The target was acyl-coenzyme A thioesterase 13 from Euthyneura.

Target sequence: MALKNGGKLTFEAMKVLVADRVKTQGFENIFNKIKVVSGGNGQCCCELQVSPNMLNAAGTLHGGVTASLVDAVSTYALFTVGNGKPGSSVDLNVSFLKPVKPEDVLEISAKTLSCGSRIAFSSVDIKNKATGQLVAQGRHTKFVG

Starting minibinder: SLSPAERRRQEAVVRELERMIRGAEGQEDAESKARLERALKAYIEKSDVSDDFKNDLIYLIRYILGSPDYTADRLIRNLRRYLALQ

Structure prediction before any mutation:
């Protein structure tokens, strides 16, 4: 029997899957304290407390962690749209706008801009939660076909 | 927003899935996992619960069973967490 929603996840199921993914021993475990605040319909907003294992040698958030958040949170949003497939990255672009300090709390907001049968386009804004300042902005293009 | 009767049906579904998963514990080669997935899916598809609930359960089952580090405990934990959010 073909299900009406085409295999996409609800927000509740997406939260369960994110919790499972960040508890593994893989790279995504660096986000094991990530909090899923809202989502569904191709969107996902998360919060993450910056911790010492995320810092570069200069004592600010490692740019690789920022890029990984763009990748991960846009993929979480994608679970809730189209056929629910996480896909494979084709392009990942990140602009680093402001340094992020230890103990900052990040607000990561992803939305699916377009999801066709083969290609999905997403945007991600990363803000300092306390000040509302945009600290990074990204785009993510995924093959989902 | 769920009625008490609807919540009870959801709980009964997850309880039966747990029983089936536990019964197959220790049979975790690829063929056994495929057999378990088919049995779980067939049970869910016949259940009197919403299409969203069915789709979410089937997705979570396929995702966790397909993992190389699958365990019965991991799958059951995810199903229980999903139920708790309903």
């Amino acid at each position: 029997m073909a299900l009406k929603n085409g295999g996409k996840l609800t927000f509740e199921a997406m939260k369960v899957l994110v919790a499972d993914r960040v508890k593994t021993q893989g790279f995504e475990n660096i986000f094991n304290k990530i909090k899923v605040v809202s989502g569904g319909n191709g969107q996902c907003c998360c919060e993450l407390q910056v911790s010492p294992n995320m810092l570069n040698a200069a004592g600010t958030l490692h740019g690789g962690v920022t890029a990984s958040l763009v990748d991960a949170v846009s993929t979480y949003a994608l679970f809730t749209v189209g056929n629910g497939k996480p896909g494979s990255s084709v392009d990942l672009n990140v602009s680093f706008l402001k340094p992020v300090k230890p103990e900052d709390v990040l607000e990561i907001s992803a939305k699916t801009l377009s999801c066709g049968s083969r290609i999905a386009f997403s945007s991600v804004d990363i803000k300092n939660k306390a000040t509302g300042q945009l600290v990074a902005q990204g785009r993510h293009t995924k093959f989902v076909g | 927003s769920l009625s008490p009767a609807e919540r009870r049906r959801q709980e009964a579904v997850v309880r039966e899935l747990e029983r089936m998963i536990r019964g197959a514990e220790g049979q975790e080669d690829a063929e056994s996992k495929a057999r378990l997935e088919r049995a779980l899916k067939a049970y869910i598809e016949k259940s009197d619960v919403s299409d969203d609930f069915k789709n979410d359960l089937i997705y979570l089952i396929r995702y966790i069973l397909g993992s190389p580090d699958y365990t019965a405990d991991r799958l059951i934990r995810n199903l229980r967490r999903y139920l708790a959010l309903q």

All structures and outcomes here were computed, so they are predictions of binding rather than measurements.

## Candidate 1

With alanine in place of Arg15 and serine in place of Asn78, the binder ranked far below the starting design, which remained the baseline. Position 15 had no stable target contact. Asn78, on helix 4, had packed against the target's Val16 and Asp20 and hydrogen-bonded to Asp20. The shorter serine only grazed them, a plausible cause, though neither replacement was tested alone.

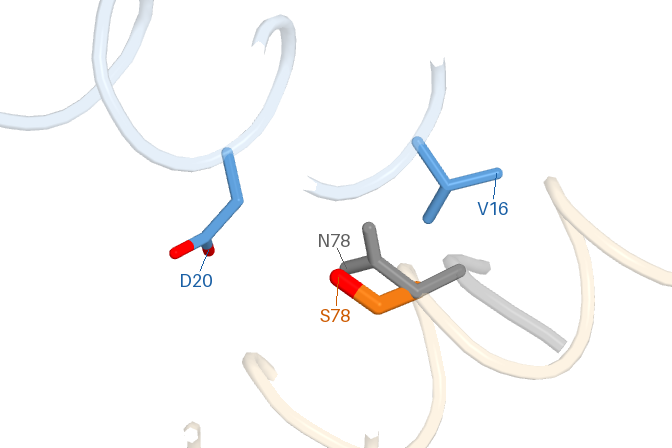
Serine in place of Asn78 by Val16 and Asp20, with the old side chain gray, the new one orange and target residues blue. In every panel, a dashed line is a polar contact in that particular model; the text goes by what most predictions agree on, which may be fewer bonds.

## Candidate 2

Glutamate in place of Arg81 lowered predicted affinity. Both side chains packed from helix 4 against the target's Val16, and glutamate removed a like-charge pairing with the target's Lys23. That relief was apparently not enough. The binder's Tyr82 lost touch with Val16, but the contacts gave no clear explanation.

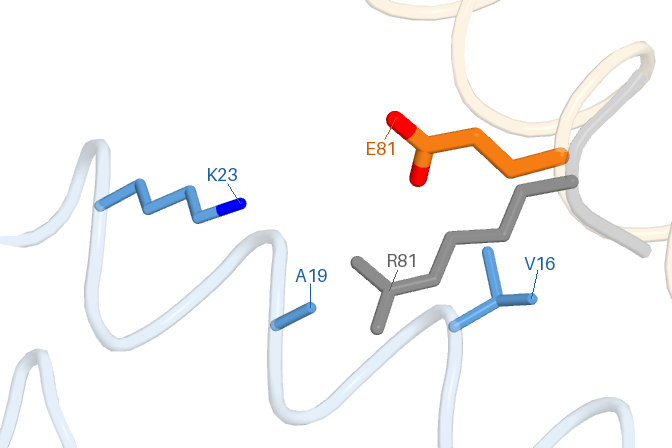
Glutamate in place of Arg81, with the target's Val16, Ala19 and Lys23.

## Candidate 3

Methionine in place of Tyr59, with serine in place of Asn78, ranked far lower. Tyr59, on helix 3, had rested on the target's Gly7, Leu9 and Gly84 and hydrogen-bonded to the Gly84 backbone. The binder now docked differently, with Met59 on the target's Phe121 and Ser78 brushing its Val90 and Asp91. The shift obscured how methionine would suit the original site.

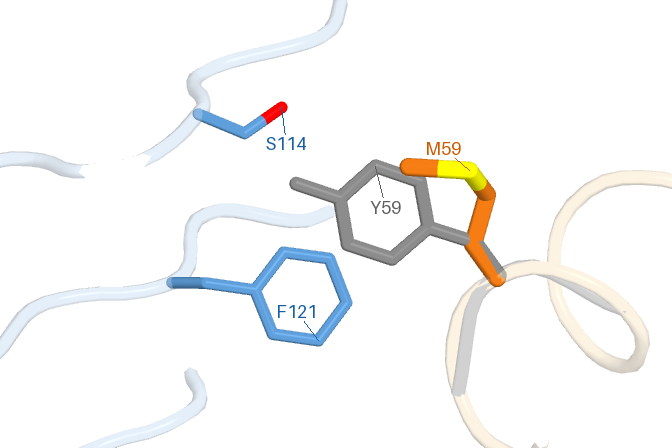
Methionine in place of Tyr59 near the target's Ser114 and Phe121, with the old binder laid onto the new pose.

## Candidate 4

Predicted affinity fell with aspartate in place of Glu28. Neither version of this loop residue held a steady target contact, and the binder's Tyr63 even gained packing on the target's Arg21. The contacts did not explain the drop.

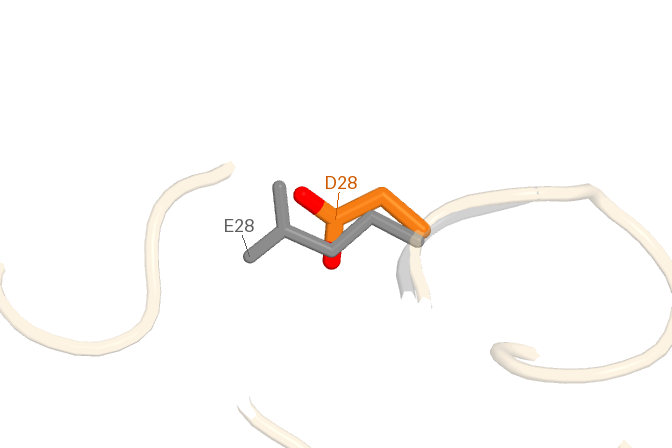
Aspartate in place of Glu28, with the old binder laid onto the new pose and no target residue close enough to draw.

## Candidate 5

Glutamate in place of Asp52 and serine in place of Asn55, both on helix 3, sent predicted affinity sharply down. Position 52 still packed on the target's Thr10. Asn55 had hydrogen-bonded to the target's Asn5 and the backbone of its Lys8, whereas serine merely skimmed Lys8, probably too short to grip that loop.

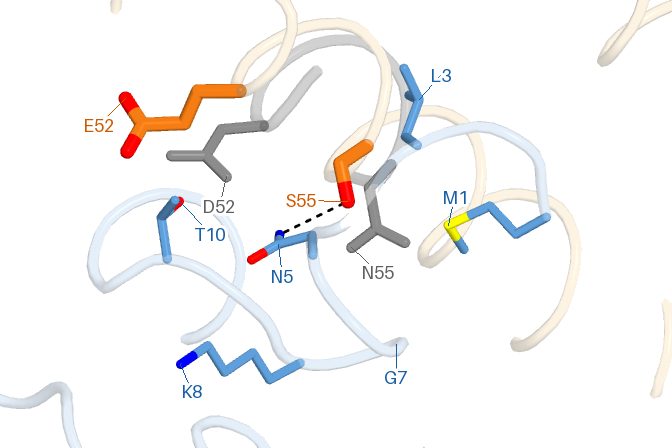
Serine in place of Asn55 and glutamate in place of Asp52, near the target's Asn5, Lys8 and Thr10.

## Candidate 6

Alanine in place of Tyr63 ranked far lower on its own. The tyrosine, on helix 3, had packed on the target's Leu17 and hydrogen-bonded to its Arg21. Alanine still touched Leu17 but lost the bond, suggesting that the site rewarded a large ring with a polar tip.

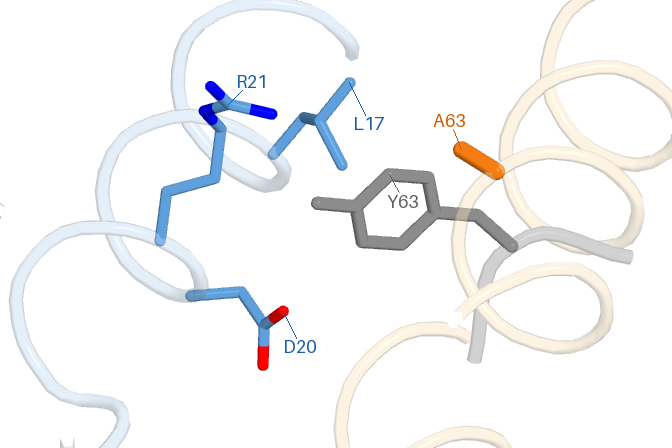
Alanine in place of Tyr63, with the target's Leu17, Asp20 and Arg21.

## Candidate 7

The pairing of aspartate in place of Asn55 and lysine in place of Arg81 brought a large fall in predicted affinity. Lys81 kept arginine's contacts. Asp55 bonded to the backbone of the target's Lys4 and Asn5 but lost the bond to its Lys8 backbone. Unlike asparagine, aspartate cannot donate a side-chain hydrogen bond, which may have mattered.

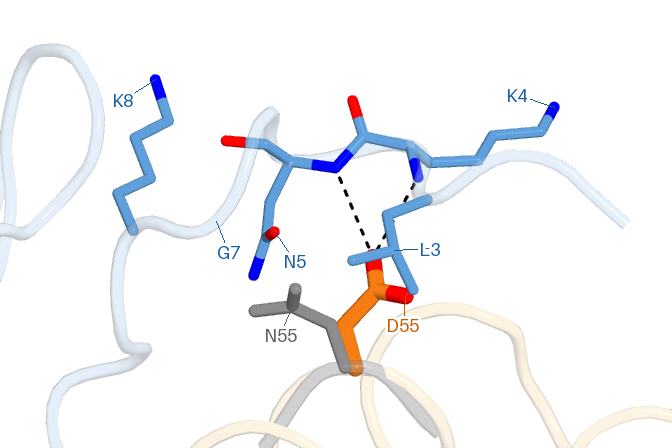
Aspartate in place of Asn55, beside the target's Lys4, Asn5 and Lys8.

## Candidate 8

With glutamate in place of Tyr63 and tryptophan in place of Arg81, the candidate ranked far lower. No reliable pose emerged, so new contacts could not be read. A charge where tyrosine had covered the target's Leu17, or a bulky ring by its Val16, could have been responsible.

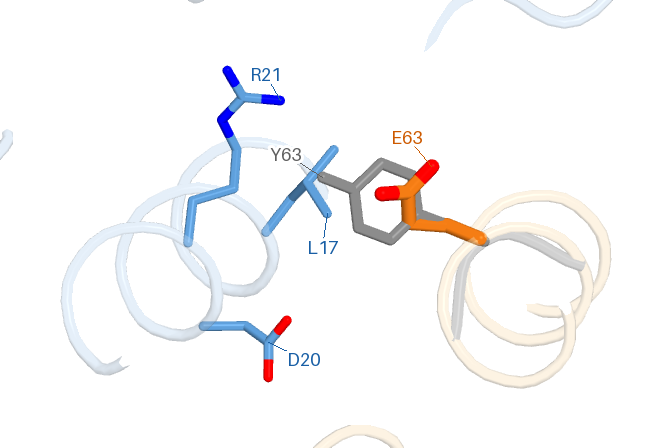
Glutamate in place of Tyr63, laid onto the earlier design's pose near the target's Leu17, Asp20 and Arg21.

## Candidate 9

Predicted affinity rose with leucine in place of Asp52 and glycine in place of Asp69, and both entered the baseline. Leu52 packed on the target's Thr10, as aspartate had, while loop position 69 stayed off the interface. The binder's Tyr63 and Ile64 gained packing on the target's Arg21 and Asp20, respectively. Nonpolar packing or reduced negative charge may have helped, but the replacements could not be credited separately.

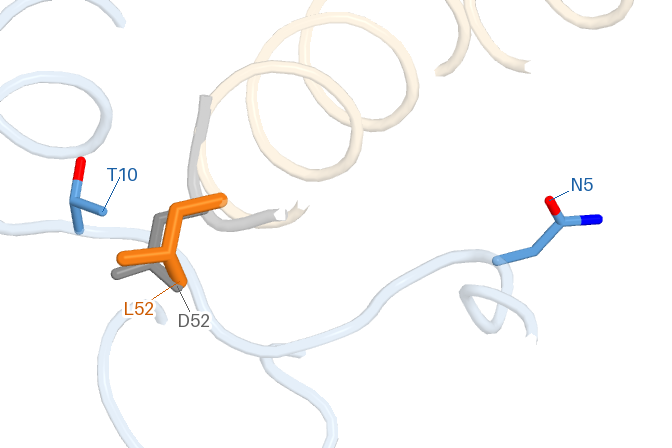
Leucine in place of Asp52, with the target's Asn5 and Thr10.

## Candidate 10

Lysine in place of both Asn55 and Arg62 ranked far below the new baseline. Position 62 had no steady target contact. Asn55 had bonded to the backbone of the target's Gly7 and Lys8, but lysine scarcely reached Lys8, and the binder's Asp56 lost its bond to the target's Thr10 backbone. Again, this loop seemed to prefer a compact amide.

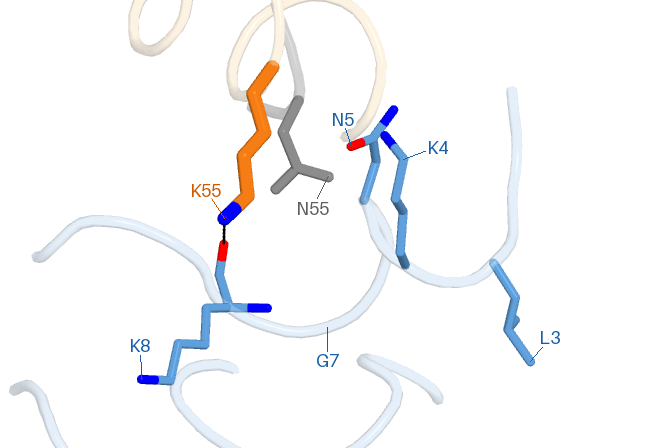
Lysine in place of Asn55, by the target's Leu3, Gly7 and Lys8.

## Candidate 11

Tyrosine in place of Asp56 and isoleucine in place of Tyr63 cut predicted affinity steeply. The binder could not be placed with confidence. Asp56, on helix 3, had hydrogen-bonded to both the backbone and side chain of the target's Thr10. Losing this anchor along with Tyr63's bond to the target's Arg21 may have undone the fit.

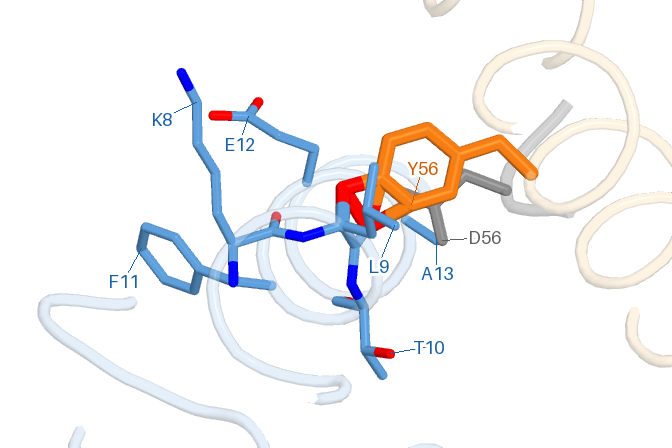
Tyrosine in place of Asp56, near the target's Thr10 and Ala13.

## Candidate 12

With phenylalanine in place of Tyr59 and alanine in place of Arg81, the design ranked lower. Phe59 kept packing on the target's Leu9 and Gly84 and added Phe79 but, lacking a hydroxyl, lost the Gly84 backbone bond. Ala81 still touched the target's Val16, while the binder's Leu60 and Tyr82 no longer did. Either replacement could have carried the cost.

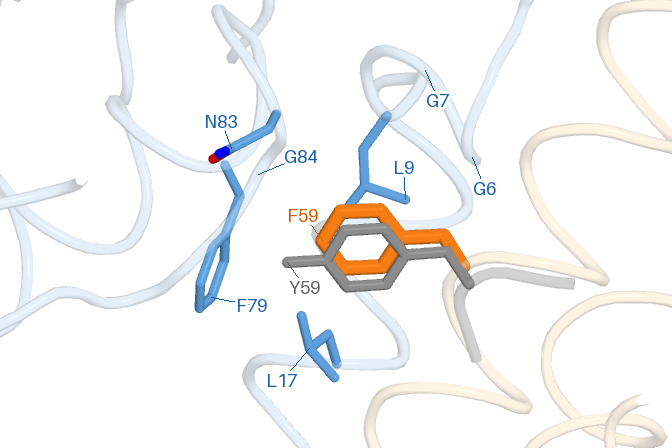
Phenylalanine in place of Tyr59, with the target's Leu9, Phe79 and Gly84.

## Candidate 13

Asparagine in place of Asp48 ranked higher and was carried into the baseline. This loop position made no lasting target contact either way, and the binder's Asn55 lost packing on the target's Gly7. The contacts left the gain unexplained, though removing a negative charge might have acted indirectly.

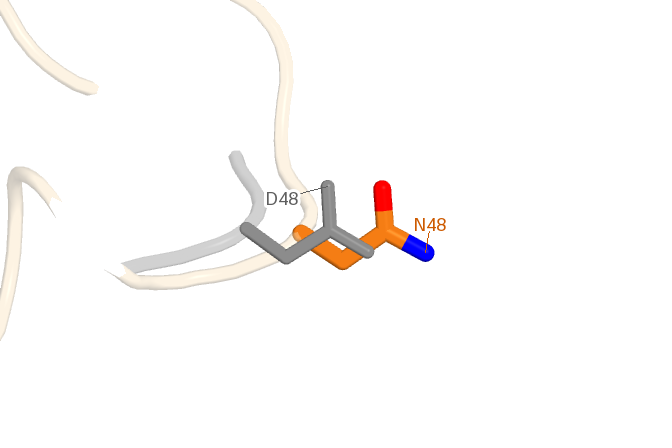
Asparagine in place of Asp48, with no target residue close enough to draw.

## Candidate 14

Predicted affinity fell a long way with asparagine in place of Asp56 and phenylalanine in place of Leu85. Asn56 kept the side-chain bond to the target's Thr10 but lost the backbone bond, perhaps because an amide offers fewer acceptor oxygens than a carboxylate. On helix 4, position 85 traded the target's Glu12 for Lys15 and Val16. Packing on the target's Lys4 and Asn5 also disappeared.

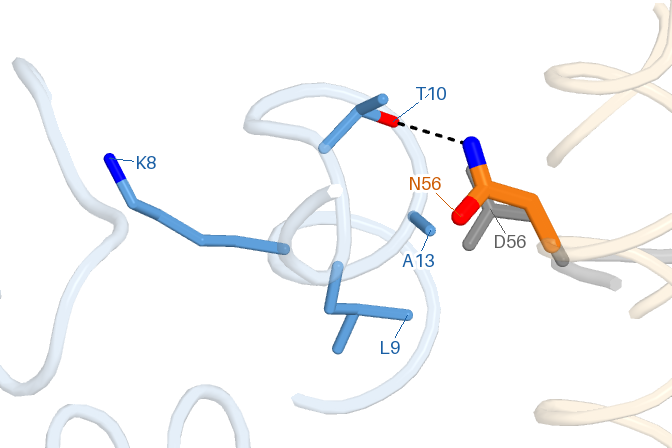
Asparagine in place of Asp56, beside the target's Thr10 and Ala13.

## Candidate 15

Glutamate in place of Asp56, alongside asparagine in place of Gln86, ranked lower. Glu56 preserved the bonds to the target's Thr10 and added packing on its Leu9, but the binder's Leu52 and Asn55 came away from the target's Asn5. The longer side chain may have nudged helix 3 off that loop. At the binder's end, position 86 lost a faint contact with the target's Glu12.

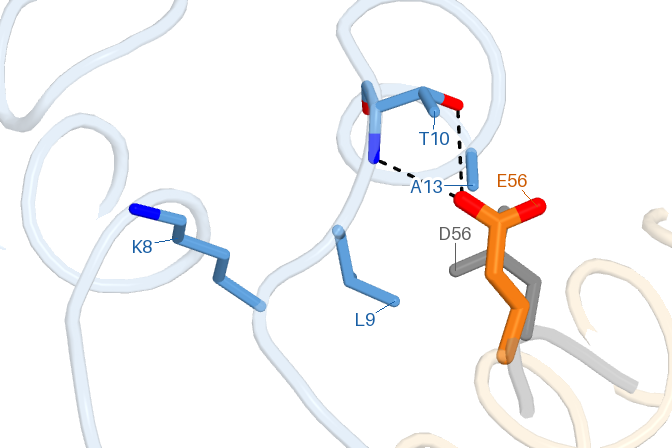
Glutamate in place of Asp56, with the target's Leu9, Thr10 and Ala13.

## Candidate 16

Arginine in place of Met20 and methionine in place of Tyr59 raised predicted affinity, and both were kept. Position 20, on helix 1, had no steady target contact. Met59 packed on the target's Leu3, Gly7 and Leu9, giving up Leu17 and Gly84. The binder's Tyr63 took over the Gly84 backbone bond and released the target's Arg21. Flexible methionine may have allowed this rearrangement, although its share of the gain was not isolated.

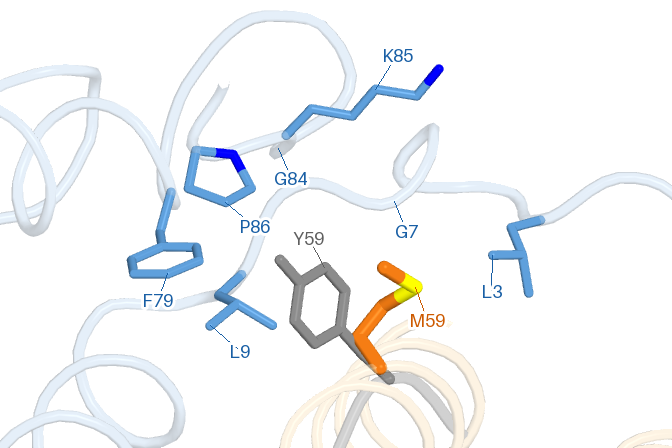
Methionine in place of Tyr59, with the target's Leu3, Gly7, Leu9 and Gly84.

## The resulting design

Candidate 16 was the best overall and ranked far above the start, with a confidently predicted interface. It carried Arg20, Asn48, Leu52, Met59 and Gly69.

Final sequence: SLSPAERRRQEAVVRELERRIRGAEGQEDAESKARLERALKAYIEKSNVSDLFKNDLIMLIRYILGSPGYTADRLIRNLRRYLALQ

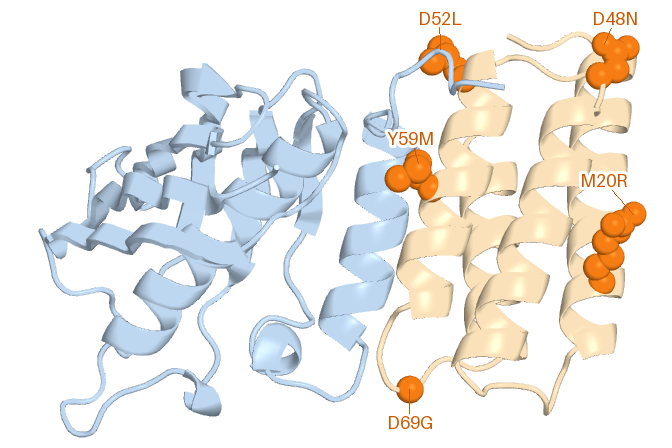
The final complex, with the target pale blue, the binder pale orange and side chains that differ from the start as orange spheres.

## What the target wanted

The predictions favored an interface carried by binder helices 3 and 4. On helix 3, they favored the amide of Asn55 against the target's Gly7 and Lys8 backbone, the short carboxylate of Asp56 on its Thr10, and the ring and hydroxyl of Tyr63 by its Leu17 and Gly84. Nonpolar Leu52, Met59 and Leu60 supplied packing around these anchors. On helix 4, Arg74 and Asn78 held the target's Asp20 by a salt bridge and a hydrogen bond, while Arg81, Tyr82 and Leu85 covered its Glu12, Ala13 and Val16.

The predictions argued against shrinking Tyr63 or making position 81 acidic. Every candidate that replaced Asn55, Asp56 or Asn78 also ranked lower, though always with a second replacement present. Even chemically close substitutes at those positions looked risky.